A phenylalanine in a loop, beside a set of largely hydrophobic strand residues, was the most distinctive feature of the site studied on an acyl-CoA thioesterase from Croceimicrobium. The target had this sequence: MIVHEIPKIVEAKDLDDLNHVNNVVYLQWVQDVASSHWFSRAGKNTGVIWVVRKHEIEYLAPAHLGDELSLRTWVESMEGLTSLRKVEILRGTEVICCCTSQWIMLDAKSFRPRRISPELAALFIEQS

The binder was a nanobody, which began as: EVQLVESGGGLVQAGGSLRLSCVASGINIIDSVLAWYRQPPGNERDWVATILLSRSGSADSVKGRFTVSRDNAKNTLYLQMNSLEPEDTATYYCWDIYRNIWGQGTLVTVSS

Computed backbone of the complex, before any changes:
């Protein structure tokens, strides 16, 4: 399991008028860490885009101004056109949000559906 | 139950036009990525065009002649085919990429 992790400190811009992190912001963080992981392993100019089919997100605990969070992600599977990605958002050891996302790979210019090569999958999924 | 049903195929002379429809039921196509493929007689399915939200792309062989579109209110995907050539003869399939669901196809025959 190749885990990618980035820090996040909750800022005033992340809060709604009730001083809680808005649920939409959690989903933005899910996409941020996924994008960070993709570029760190695959680089720029890959000629592909990913479109999300589905996010299944669970809001387990609220986040507040100044919370020091860890955004963790890994790819569970890459088969055919589809990548199954997991994200966890942690405060210390407590998971405060988790998400499972299904992503579909397309050619960036034509939107032709493209199969995920074994070489690309190996960047995200450990061989045993 | 989820279905995609193509229609609008038929026999047309070279230079003519056809509009294909793909009506979806049991799903809402607004939430999907949709494509047209075609299978010429004795050959594999070839990609024709994809629509993603308001953007689209098509194969070089049909660029400028075929236009993919959709009507979300009617839950229908379209393929407008102009300047048809005998090489466009094929069974045309619509595909919901997200759900991996194919229609049964509609035959287009272009005579010279």
């Amino acid at each position: 399991m190749i885990v990618h992790e980035i820090p996040k400190i909750v800022e005033a811009k992340d809060l709604d008028d009730l001083n809680h992190v808005n649920n939409v912001v959690y989903l933005q963080w899910v996409q941020d860490v996924a994008s960070s992981h993709w570029f760190s392993r695959a680089g720029k100019n890959t000629g592909v885009i990913w479109v999300v089919r589905k996010h299944e997100i669970e809001y387990l605990a609220p986040a507040h101004l100044g919370d020091e969070l860890s955004l963790r992600t890994w790819v569970e599977s890459m088969e055919g056109l589809t990548s199954l990605r997991k994200v966890e958002i942690l405060r210390g050891t407590e998971v405060i949000c988790c998400c499972t996302s299904q992503w579909i790979m397309l050619d960036a210019k034509s939107f032709r559906p493209r199969r995920i090569s074994p070489e690309l999958a190996a960047l995200f999924i450990e061989q045993s | 139950e989820v279905q995609l049903v193509e229609s609008g195929g038929g026999l047309v002379q070279a230079g003519g036009s056809l509009r294909l429809s793909c009506v979806a039921s049991g799903i809402n196509i607004i939430d999907s990525v949709l494509a047209w493929y075609r299978q010429p007689p004795g050959n594999e399915r070839d990609w024709v065009a994809t629509i993603l939200l308001s953007r689209s792309g098509s194969a070089d062989s049909v660029k400028g002649r075929f236009t993919v579109s959709r009507d979300n209110a009617k839950n229908t995907l379209y393929l407008q085919m102009n300047s048809l050539e005998p090489e466009d003869t094929a069974t045309y399939y619509c595909w919901d990429i997200y759900r991996n669901i194919w229609g049964q196809g509609t035959l287009v025959t272009v005579s010279s």

Residues were numbered sequentially along each chain, without an antibody numbering scheme. All structures and effects on binding were computed predictions, and none was measured. Each design carried one edit to the parent sequence, meaning the best sequence up to that point, and was compared with it.

In the starting model, the binder's CDR2 residues T50, L52 and R55 gathered around that phenylalanine, target F111, while framework W47 lay against target S110 and R112. In CDR3, W95 met target L81 and P113, I97 met target I104 and P113, and Y98 reached the target strand bearing V51, V52 and R53.

The main point about R99N, in CDR3, was that it strengthened the predicted interaction. The arginine had only grazed target R53, whereas the asparagine formed a hydrogen bond to it. A neutral amide plausibly made a better neighbour for the target's arginine than a second positive charge did. The edit was carried forward.

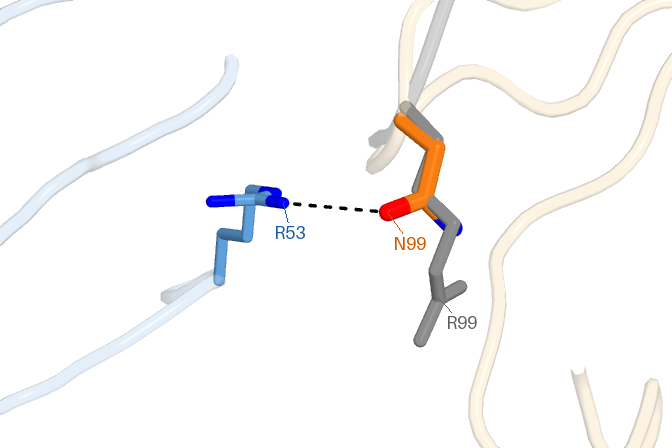
R99N is shown beside target R53, with the old side chain in gray, the new one in orange and the target in blue. Each close-up shows one of several predicted models, with close polar atoms joined by dashes; the discussion ignores those that don't recur across predictions.

Following L52Y in CDR2, the modelled complex was about as stable as before. Leucine had touched target V51 and F111; tyrosine kept only V51, while binder V33 gained a contact with target L106. These hydrophobic changes may have offset each other, and L52 was retained.

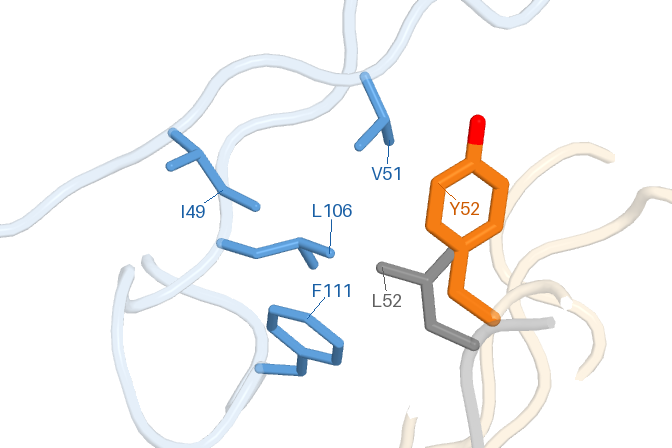
L52Y is shown with target I49, V51, L106 and F111.

The CDR2 edit T50S weakened predicted binding and was set aside. Like threonine, serine lay against target F111 and hydrogen-bonded to its backbone. Elsewhere, binder V33 gained a contact with target L106, and binder Y98 lost its hydrogen bond to the backbone of target V52. Threonine's methyl group may have helped to orient the hydroxyl, but the contacts at position 50 did not themselves explain the loss.

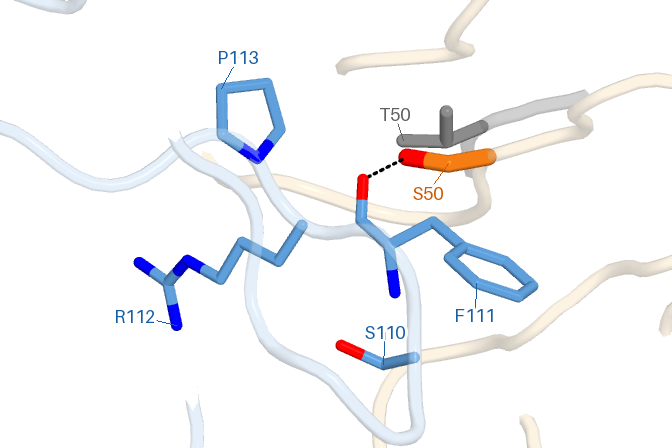
T50S is shown with target S110, F111, R112 and P113.

Computational assessment placed G57E, also in CDR2, far below the parent sequence. Glycine had sat at the very edge of target S110 and F111, and with glutamate the binder could not be placed reliably on the target. A charged side chain may have lacked room, or the backbone may have needed glycine's flexibility, but no contacts were available to decide. Glycine stayed.

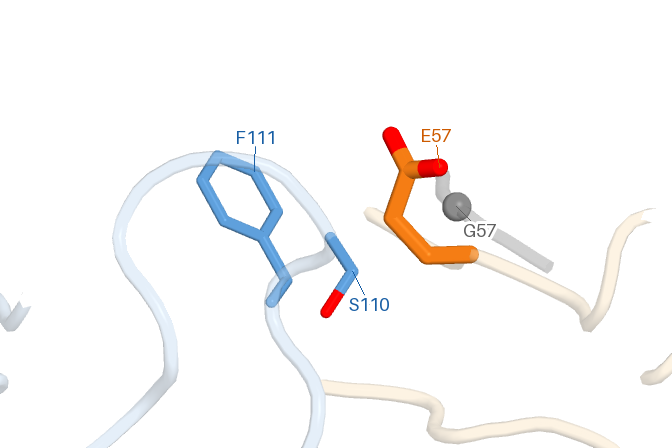
G57E is shown with target S110 and F111.

Introduced into CDR3, Y98T left the predicted affinity roughly conserved. Threonine kept the contact with target R53 and the hydrogen bond to it from the binder's backbone, but gave up tyrosine's contacts with target V51 and I104 and its bond to the V52 backbone. Binder V33 now reached target V51, while binder W95 parted from target P113. The contacts did not clearly explain why these losses cost so little. The parent sequence was unchanged.

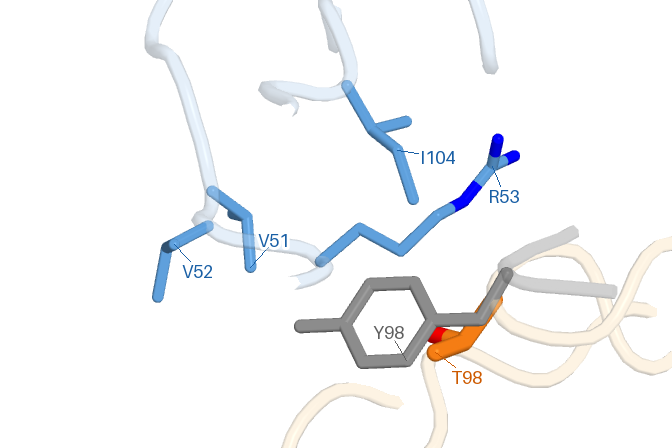
Y98T is shown with target V51, V52, R53 and I104.

The T50V variant was predicted to bind far worse and was dropped. Valine has nearly the shape of threonine but lacks the hydroxyl that had bonded to the backbone of target F111. No dependable arrangement of the complex emerged, so the importance of that bond was an inference, though one consistent with the milder loss on changing to serine.

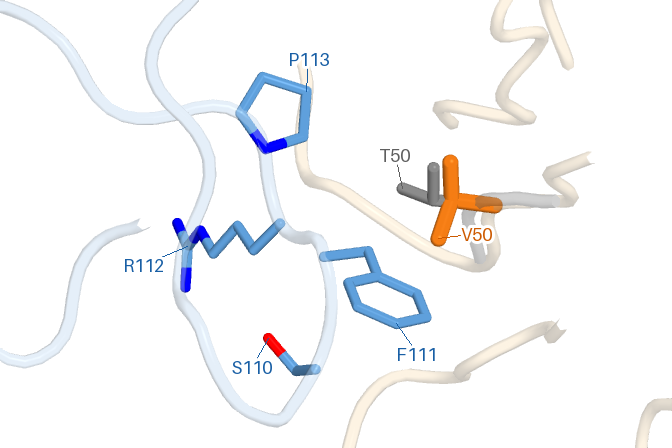
T50V is overlaid on the parent sequence's pose, with target S110, F111, R112 and P113.

The essential result for R55W, in CDR2, was a greatly weakened predicted interaction. Arginine had rested against target F111, whereas the tryptophan design had no well-defined binding position. A rigid double ring may have been hard to fit where a flexible chain had lain. The edit was discarded.

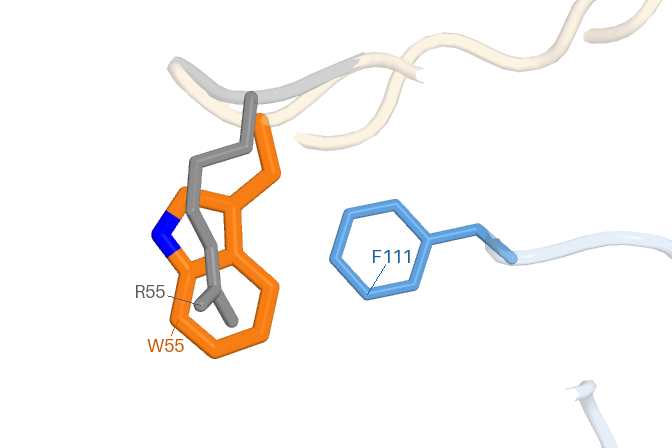
R55W is overlaid on the parent sequence's pose, with target F111.

After Y98F, the complex was predicted to be more stable. Removing the hydroxyl replaced the hydrogen bond to the backbone of target V52 with a packing contact on that residue. The ring still covered target V51, R53 and I104, and the binder's backbone still bonded to R53. Burying a hydroxyl on this largely nonpolar surface may have cost more than its bond repaid, which could also explain why tyrosine had done no better than threonine. F98 joined N99 in the parent sequence.

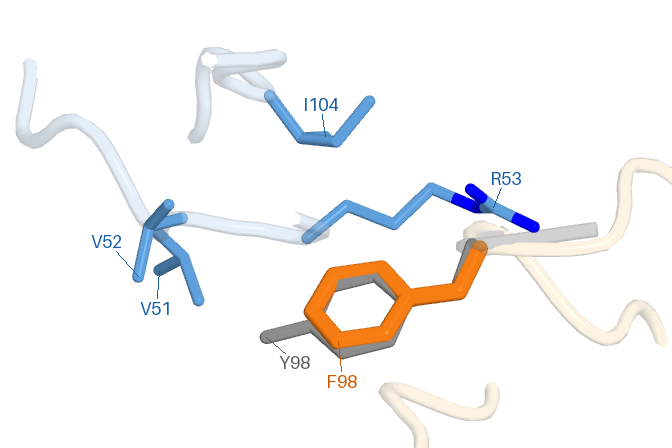
Y98F is shown with target V51, V52, R53 and I104.

The CDR1 edit V33A reduced computed binding. Valine had only brushed target V51 and L106, and alanine made no consistent contact at all. Shortening the side chain probably left this hydrophobic patch less well covered, and the edit was not kept.

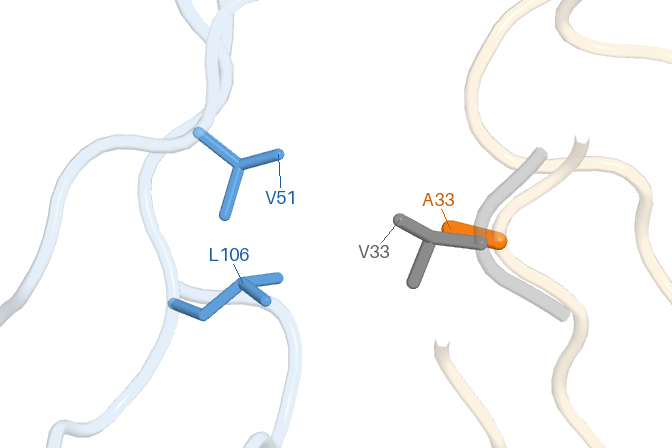
V33A is shown with target V51 and L106.

The prediction for F98N fell below that for the parent sequence. Asparagine kept only a packing contact with target R53, losing the backbone hydrogen bond and the contacts with target V51, V52 and I104. Binder W95 also lost touch with target P113. A small polar amide appeared a poor substitute for a ring spanning nonpolar strand residues, so F98 remained.

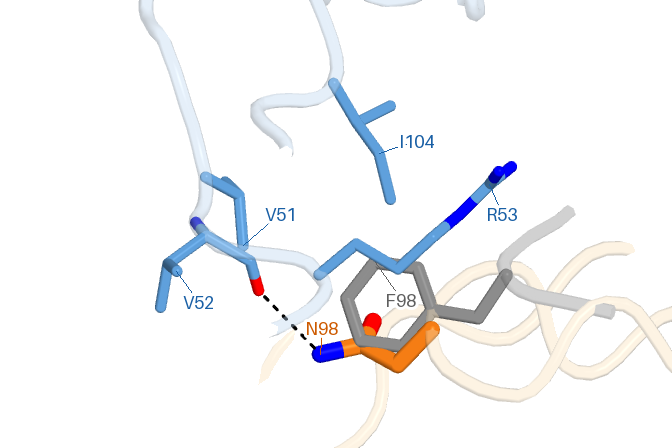
F98N is shown with target V51, V52, R53 and I104.

Placed in CDR3, W95L compromised the expected affinity. Tryptophan had bridged two target loop residues, L81 and P113, while leucine held no lasting contact with the target. Hydrophobic character alone seemed insufficient without the reach of the indole ring, and tryptophan was retained.

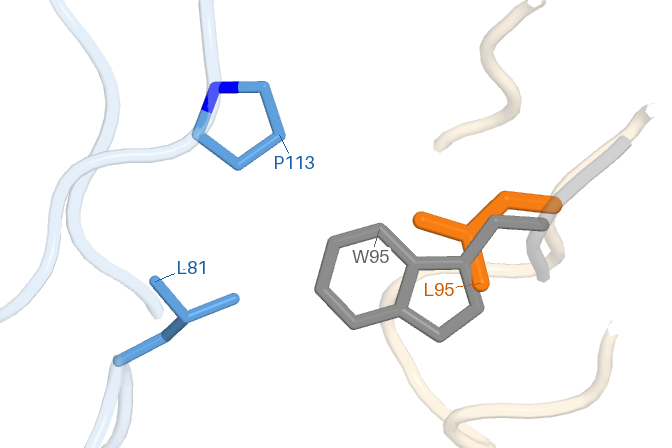
W95L is shown with target L81 and P113.

The R55Y variant brought no clear gain or loss in predicted binding and was not adopted. Tyrosine lay against target F111 as arginine had. The position therefore tolerated an aromatic ring, which suggested that the difficulty with tryptophan lay in its size or shape more than in the loss of charge.

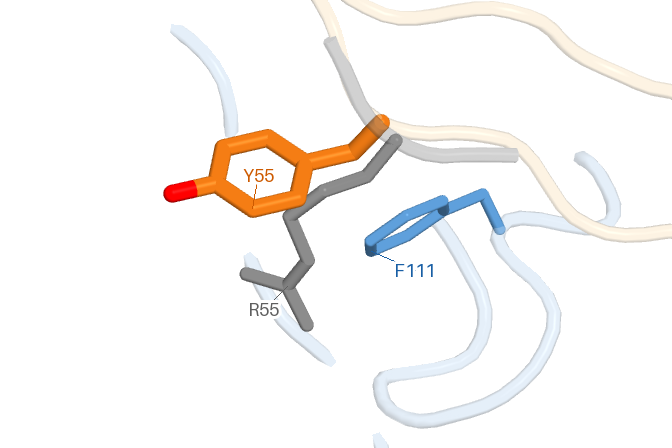
R55Y is shown with target F111.

The central finding for T50L was that it severely weakened the modelled interaction, leaving no trustworthy placement of the binder. Leucine's side chain could not replace threonine's hydrogen bond to the backbone of target F111, and its bulk may also have crowded the loop. Both replacements lacking a hydroxyl had thus fared far worse than threonine, which stayed.

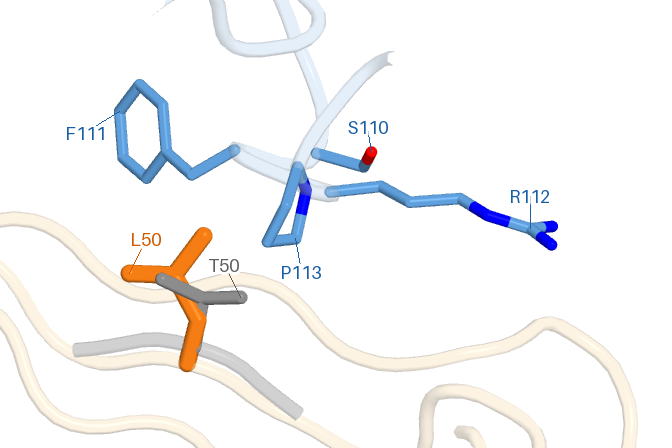
T50L is overlaid on the parent sequence's pose, with target S110, F111, R112 and P113.

Following V33L, the computed complex was more stable. Where valine had scarcely reached target V51 and L106, leucine settled against target I104 and L106, although binder W95 lost its contact with target P113. Together with the alanine result, this suggested that a longer aliphatic side chain filled space over the strands. L33 entered the parent sequence.

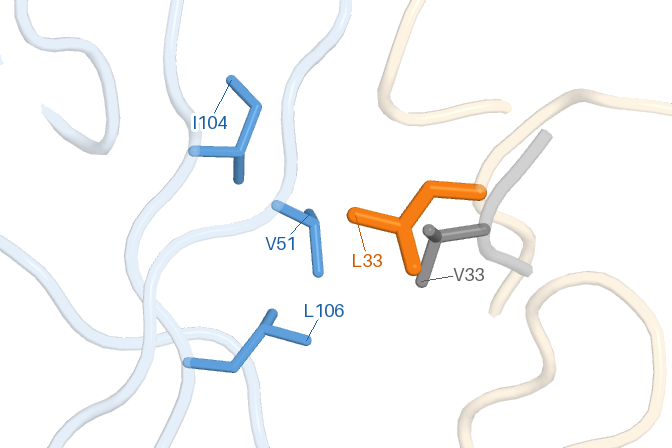
V33L is shown with target V51, I104 and L106.

The CDR3 edit F98W left predicted binding essentially as it was. Tryptophan reproduced phenylalanine's contacts with target V51, V52, R53 and I104, including the backbone hydrogen bond to R53. The bond between binder N99 and target R53, absent from the model of the parent sequence by this stage, reappeared. The larger ring seemed to fit without adding anything, and F98 was kept.

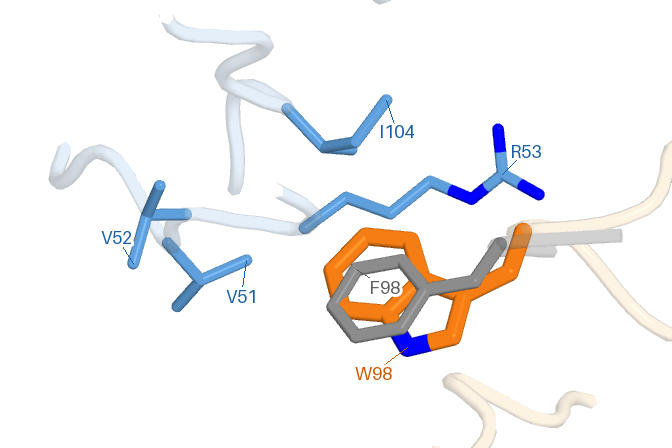
F98W is shown with target V51, V52, R53 and I104.

Modelling ranked the reversion F98Y below the parent sequence. Tyrosine retained the contacts with target V51, R53 and I104, but lost that with V52 and this time made no hydrogen bond to it. Renewed contacts from binder W95 to target P113 and from binder N99 to target R53 did not compensate. The result again pointed to a cost for the hydroxyl, and the edit was rejected.

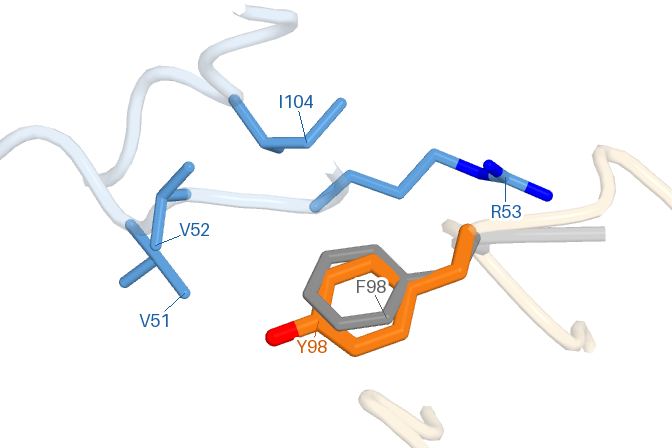
F98Y is shown with target V51, V52, R53 and I104.

Introduced into the binder, W95G lowered the predicted affinity and was not kept. Tryptophan's only target partner in the parent sequence was L81, and glycine made no persistent contact. As with leucine, the loss suggested that the large ring mattered, whether by reaching the target or by supporting neighbouring binder residues.

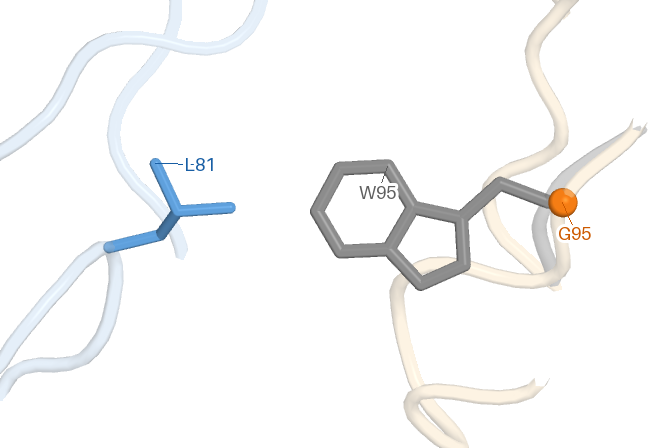
W95G is shown with target L81.

The best design overall combined V33L, Y98F and R99N. It was predicted to bind far better than the starting nanobody, with moderate confidence in the modelled interface. Its sequence was: EVQLVESGGGLVQAGGSLRLSCVASGINIIDSLLAWYRQPPGNERDWVATILLSRSGSADSVKGRFTVSRDNAKNTLYLQMNSLEPEDTATYYCWDIFNNIWGQGTLVTVSS

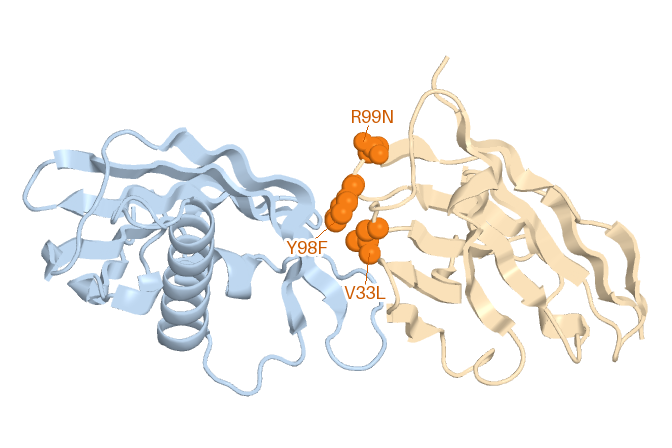
The final complex is shown with the target in pale blue, the binder in pale orange and the side chains from V33L, Y98F and R99N as orange spheres.

Taken together, the predictions favoured nonpolar coverage of the target's strands. This meant leucine at binder position 33, against target I104 and L106, and phenylalanine or tryptophan at binder position 98, across target V51, V52, R53 and I104. Beside target R53, neutral asparagine was preferred to arginine at binder position 99, although its hydrogen bond came and went and was absent from the final model.

At the target's loops, the predictions favoured keeping binder W95 against L81, and binder T50, with both its hydroxyl and its methyl group, against F111. Binder positions 52 and 55 accepted tyrosine without benefit, and in the final model R55 also bonded to the backbone of target A108. Binder W47 and I97 contributed contacts but were never varied. The binder changes that the predictions argued against were smaller side chains at 33 and 95, tyrosine or asparagine in place of F98, serine at 50 and, most strongly, valine or leucine at 50, tryptophan at 55 and glutamate in place of G57.